# Nanobody mutations at the interface with a RelE/ParE family toxin

The target was a type II toxin-antitoxin system RelE/ParE family toxin from Bacteroidota.

Target sequence: MHFKIKISSKAIEDIQLASRWYNQQKNELGNHFKISIKNQIEFLSKSPNAFSIKYKNIRCSPVSGFPFLIHYKLIKNKATIQILAIFHTSRNPSIWKKRSESK

Starting nanobody, numbered sequentially rather than by an antibody scheme: EVQLVESGGGLVQAGDSLRLSCTASGRTSGIYNMAWFRQAPGKEREFVSVILRILGITDYADSVRGRFSISADSAKNTVYLQMNSLKPEDTAVYYCAVPGDVDDPLPRDPSSYDHWGQGTQVTVSS

Modelled complex:
Amino acid sequence: MHFKIKISSKAIEDIQLASRWYNQQKNELGNHFKISIKNQIEFLSKSPNAFSIKYKNIRCSPVSGFPFLIHYKLIKNKATIQILAIFHTSRNPSIWKKRSESK
Amino acid sequence: EVQLVESGGGLVQAGDSLRLSCTASGRTSGIYNMAWFRQAPGKEREFVSVILRILGITDYADSVRGRFSISADSAKNTVYLQMNSLKPEDTAVYYCAVPGDVDDPLPRDPSSYDHWGQGTQVTVSS
């Protein structure tokens, strides 16, 4: 069974910004980043409980090959995962909380 | 201010293929999703396909899955609908659409879409 995926516009912007930065470092690296994001989101749709809650009902999934975390919420009664942010692992947790309050 | 222009419609025979395109112009910043809908005479507008352009994640109506393919030109604000093995039931006006600010990356409901093209006619004869 696959959970529905919701992705906030701010999370989409996170992916764009990181992908653009990686392409400036090495050609095609931003595409590899996007593929890893896509693959991990597909995994989460099948295994939404794979990662424990880190804060305020939000879970963090690593992204294979990149120092980023996918911040997501599991909405069990709607069989939905909601992608809220894609942040570099070094980001201050206060930034996580600020993003988590957005609609 | 966002304008969507569809092209590529026409009259074809059952079993033929056709490729539609849709180009967005005007205020195109923040357009992450683009979709195709269709409306046959006397019917309500129905979902055909949608793409989240940055990740290439797609969804399809069950009636077209395996026959239709949506894709995007990453360098342009253009999406394509490749329609293979066309049937008379595919006859409709096909609309390109862009959603409002919603969390759903692949919205199926027409009410999620704020901007619509003028449509292009596809007619499939037996």

All structures were modelled, and effects on binding were predicted from those models rather than measured.

## CDR3 aspartates and the CDR2 contacts with the helices

With the starting nanobody as the baseline, the predicted effect of D101L on binding was strongly unfavorable. D101, in CDR3, had only grazed target S9, yet the leucine design could not be placed reliably on the toxin. So slight a contact did not explain the loss, which may have reflected a role for the aspartate's charge or its influence on loop shape.

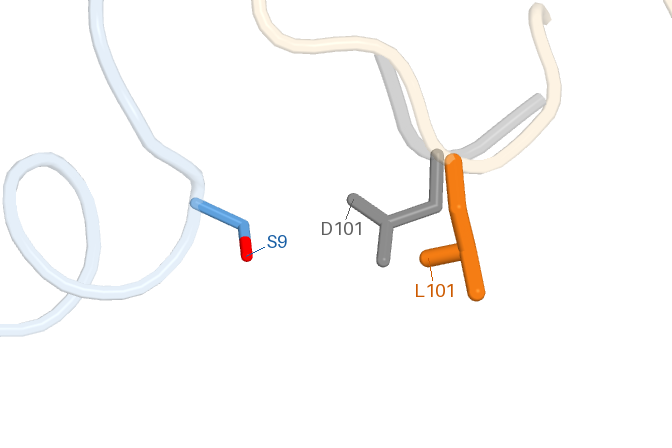
D101L near target S9, with the old side chain in gray, the new one in orange and target residues in blue. Here and below, any dashes link polar atoms that lie close in one sampled model; a bond that most other predictions lack is treated as absent in the text.

When I54A was made in CDR2, predicted recognition of the target deteriorated. I54 had packed against the helical target residues Q16 and K34, and the alanine design had no dependable binding mode. A methyl group was probably too small to cover this stretch of helix surface.

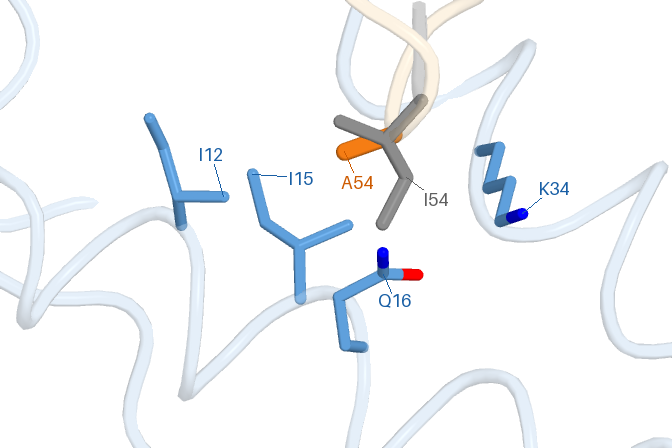
I54A with target I12, I15, Q16 and K34.

Applied to the baseline, D104N was predicted to disfavor binding. This CDR3 aspartate had made only marginal contact with target K6, and the asparagine design's position was uncertain. Asparagine keeps roughly the same shape without the charge, so attraction to the lysine-rich target strand may have been lost.

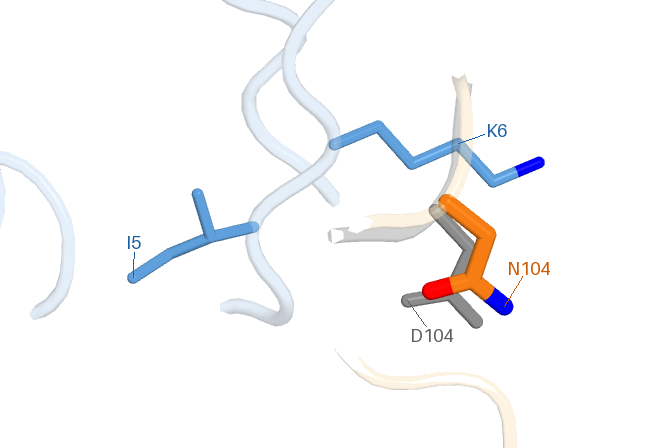
D104N beside target I5 and K6.

For I54D, the computed effect on binding was strongly unfavorable. The isoleucine's packing on target Q16 and K34 gave way to an unresolved interface. Although a lysine was nearby, the site apparently called for a nonpolar group, and a carboxylate is costly to withdraw from water.

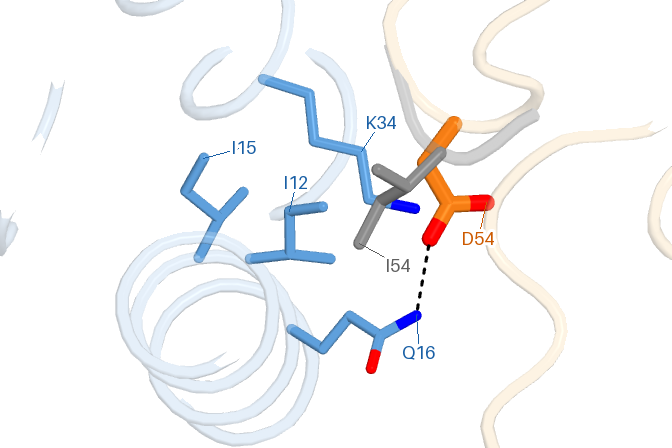
I54D with target I12, I15, Q16 and K34.

With L55D, recognition was expected to deteriorate sharply. L55 of CDR2 had rested on target I15, K34 and I37, a largely hydrophobic helical patch, and no credible complex emerged with aspartate. The mutation probably both removed that packing and set a charge against the isoleucines.

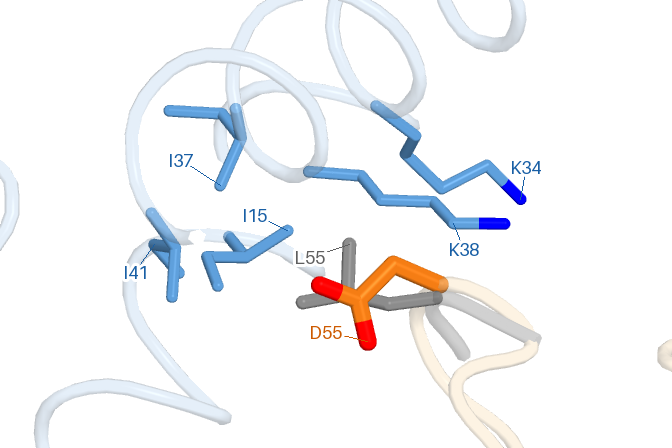
L55D laid onto the earlier design's pose, with target I15, K34, I37, K38 and I41.

D104G disfavored binding in the predictions. The side chain that had brushed target K6 was gone, and the design did not settle into a clear orientation. Like asparagine, glycine gave up the charge without adding hydrophobic surface, and it may also have loosened CDR3.

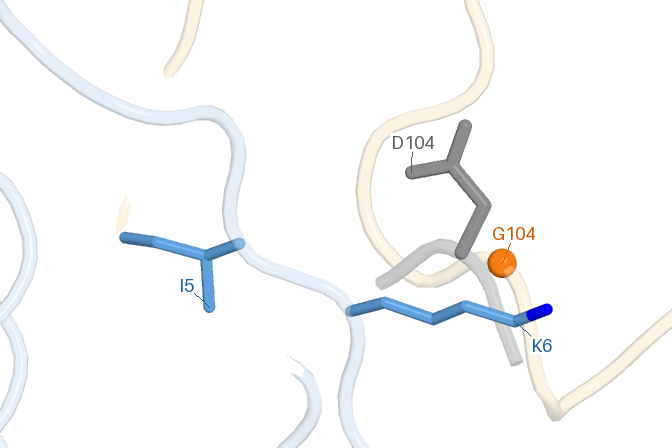
D104G beside target I5 and K6.

The modelled effect of I57S on binding was essentially null. I57, in CDR2, had packed on target K38, whereas serine scarcely reached it, suggesting that this contact contributed little. None of the mutations so far was retained, and the starting nanobody remained the baseline.

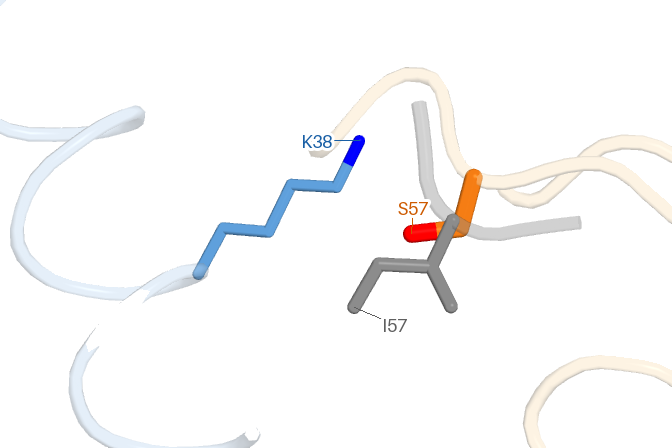
I57S next to target K38.

## CDR3 along the target strand

When D103I was introduced, predicted recognition deteriorated markedly. Binder D103 had packed on target K6 and formed a backbone-to-backbone hydrogen bond with target I7. The isoleucine design could not be docked with confidence. Isoleucine has the same backbone groups, so the likelier causes were the loss of negative charge beside K6 or the fit of a branched side chain.

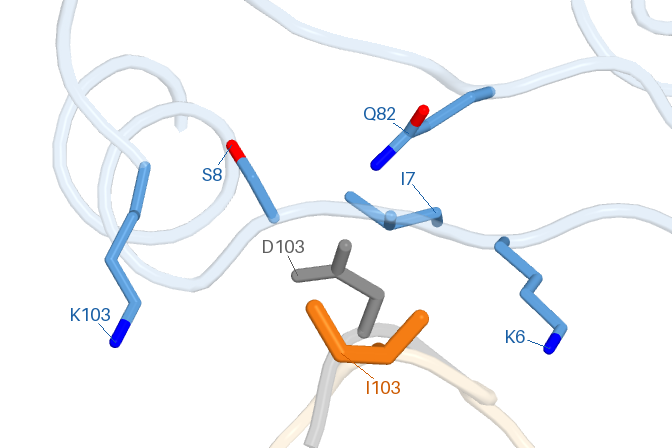
D103I with target K6, I7, S8, Q82 and K103.

Applied to the baseline, D103E was predicted to favor binding. Glutamate preserved the packing on target K6 and the backbone bond to I7, and added a hydrogen bond to target Q82. Its extra methylene plausibly extended the side chain's reach while keeping the charge. This design became the baseline.

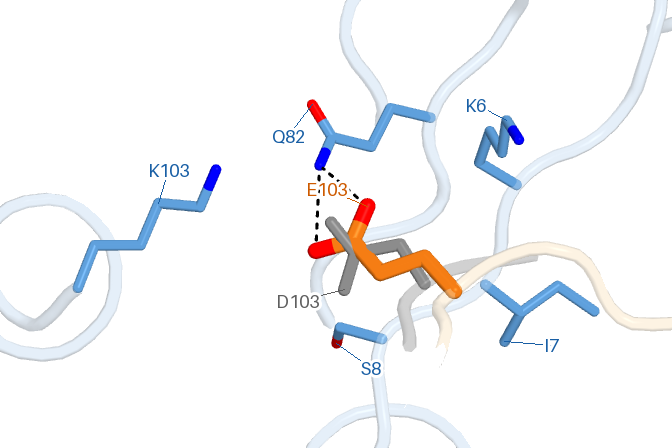
D103E with target K6, I7, S8, Q82 and K103.

The joint effect of I54V and D104L on predicted binding was favorable, and both were carried forward. In CDR2, I54 had packed on target Q16 and K34, whereas V54 lay against I12, I15 and Q16, a more hydrophobic setting. In CDR3, D104 had formed a salt bridge with target K4 in the D103E baseline. L104 instead packed on target I5 and hydrogen-bonded to it, backbone to backbone.

The neighboring binder residues rearranged as well. V102 took over the backbone bond to target I7 from E103 and also packed on that residue. E103 lost its bond to target Q82, and P105 no longer packed on I5. CDR3 thus appeared to pair with the target strand in a new way, with nonpolar side chains facing both isoleucines. Because the mutations were made together, the gain could not be assigned to either one.

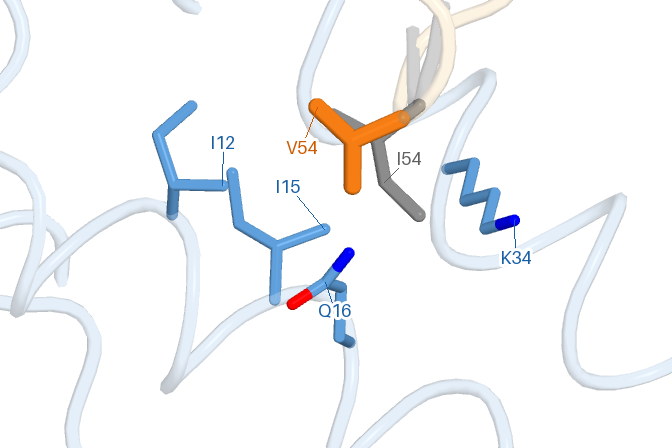
I54V with target I12, I15, Q16 and K34.

## CDR1 beside target S9 and I12

With Y32L, recognition was expected to improve, and the mutation joined the baseline. Y32, in CDR1, had packed on target S9 and I12, while leucine made no persistent contact with the toxin. The contacts therefore did not account for the gain. Removing the bulky ring may have let the neighboring loops sit more comfortably.

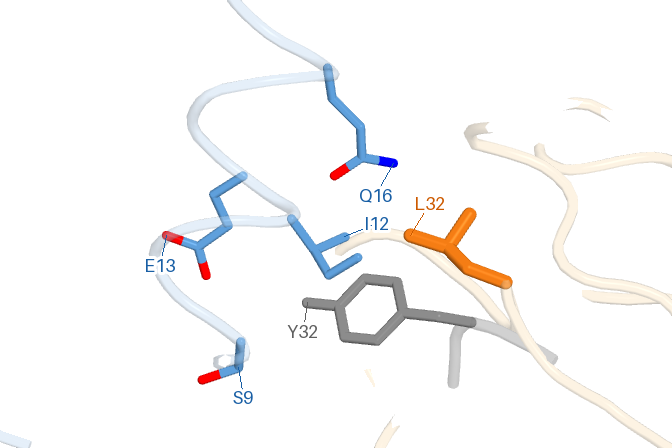
Y32L near target S9, I12, E13 and Q16.

## Side chains of the CDR3 strand pairing

Applied together to the baseline, V102T and E103D strongly disfavored binding in the predictions. Binder V102 had supplied packing and a backbone bond at target I7, and E103 had packed on target K6. The double mutant lacked a well-defined binding mode. Threonine put a hydroxyl where a methyl had been, probably a poorer match for isoleucine, and aspartate reversed the earlier favorable lengthening at 103. Either or both could have been responsible.

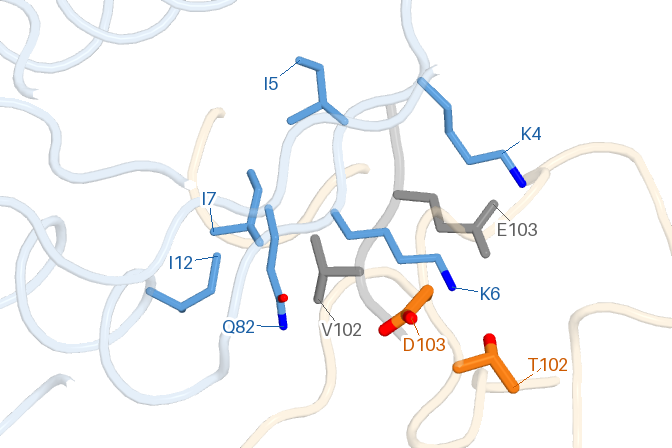
V102T and E103D laid onto the earlier design's pose, with target K4, I5, K6, I7, I12 and Q82.

The computed effect of L104V on binding was strongly unfavorable. Valine kept the backbone hydrogen bond to target I5 but lost the leucine's packing against it. The comparison suggested that backbone pairing alone was insufficient and that a hydrophobic side chain here had to be long enough to pack on I5.

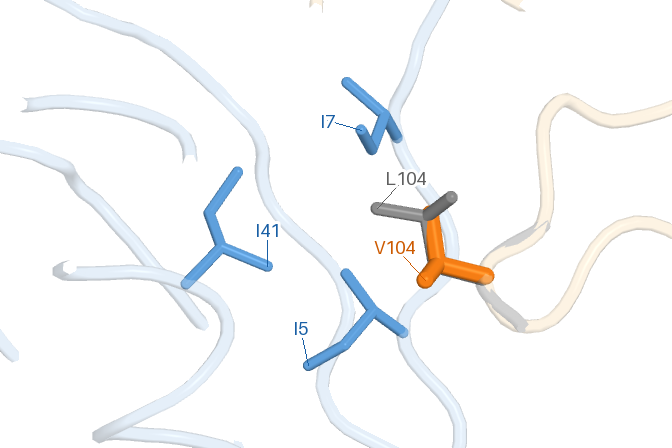
L104V with target I5, I7 and I41.

When D101G and L104A were combined, predicted recognition deteriorated severely. In the baseline, binder D101 now formed a salt bridge with target K6, while L104 packed on and hydrogen-bonded to target I5. The mutations removed the carboxylate and most of the leucine side chain, and no reliable complex was obtained. Their contributions could not be separated, although the result agreed with those for D101L and L104V.

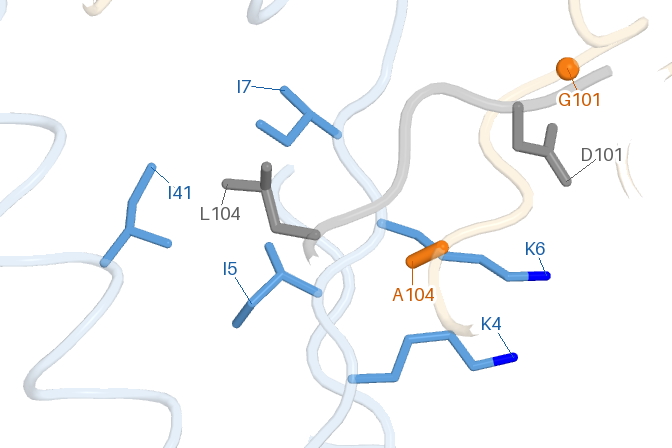
L104A and D101G laid onto the earlier design's pose, with target K4, I5, K6, I7 and I41.

## CDR2 on the hydrophobic helix surface

Applied to the baseline, L55Q was predicted to disfavor binding strongly. Binder L55 had packed on target I15 and I37, and the glutamine design's placement was unresolved. Since neutral glutamine failed as aspartate had, the problem was probably not charge alone but the replacement of a hydrophobic side chain with a polar one.

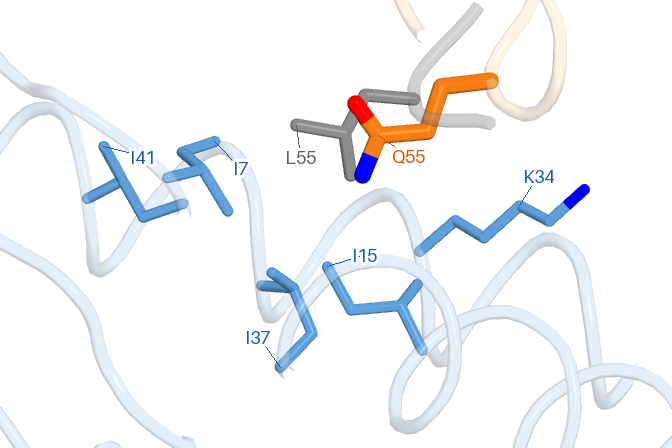
L55Q laid onto the earlier design's pose, with target I7, I15, K34, I37 and I41.

For V54L, the predicted effect on binding was close to null, and valine was kept. Leucine maintained the packing on target I12, I15 and Q16 and also reached K34, but the adjacent binder residue L55 lost its packing on I15 and I37. The gain at one position may have been offset at the next.

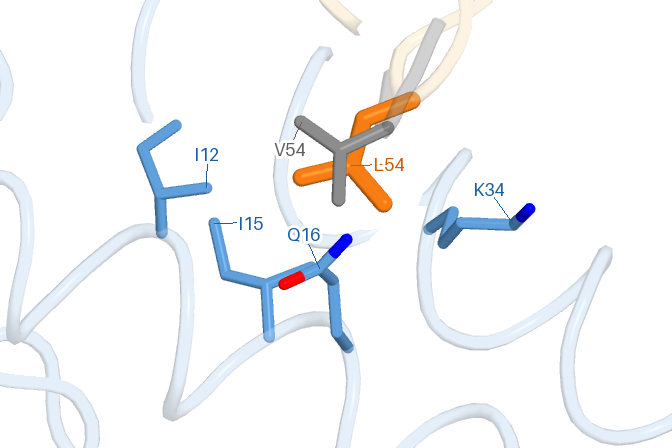
V54L with target I12, I15, Q16 and K34.

## The interface as a whole

The best design carried Y32L, I54V, D103E and D104L. Its predicted binding was far better than that of the starting nanobody, and its interface was modelled with confidence.

Final nanobody sequence: EVQLVESGGGLVQAGDSLRLSCTASGRTSGILNMAWFRQAPGKEREFVSVILRVLGITDYADSVRGRFSISADSAKNTVYLQMNSLKPEDTAVYYCAVPGDVELPLPRDPSSYDHWGQGTQVTVSS

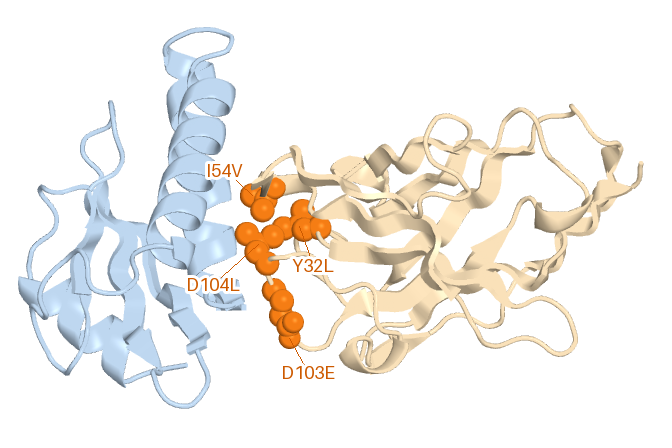
The whole final complex, with the target in pale blue, the binder in pale orange and the side chains that differ from the start as orange spheres.

The predictions favored a binder that paired CDR3 with the target strand from I5 to I7 and matched its side chains. Binder V102 and L104 supplied backbone hydrogen bonds and hydrophobic packing at target I7 and I5, respectively, with leucine clearly preferred to valine at 104. Acidic residues suited the neighborhood of target K6, where D101 formed a salt bridge and E103 packed against the lysine. Glutamate was the best residue tried at 103.

On the helices, the predictions favored medium-sized aliphatic residues in CDR2: valine or leucine at 54 against target I12, I15 and Q16, and leucine at 55 against target I15 and I37. Position 57 tolerated serine, and position 32 did better with leucine than with tyrosine despite losing contact. Binder R53 remained near the like-charged target K34, a possible liability that was not tested. The changes to avoid, by these predictions, were alanine or aspartate at 54, polar residues at 55, hydrophobic replacements for the acids at 101 and 103, and side chains at 104 too short to pack on target I5.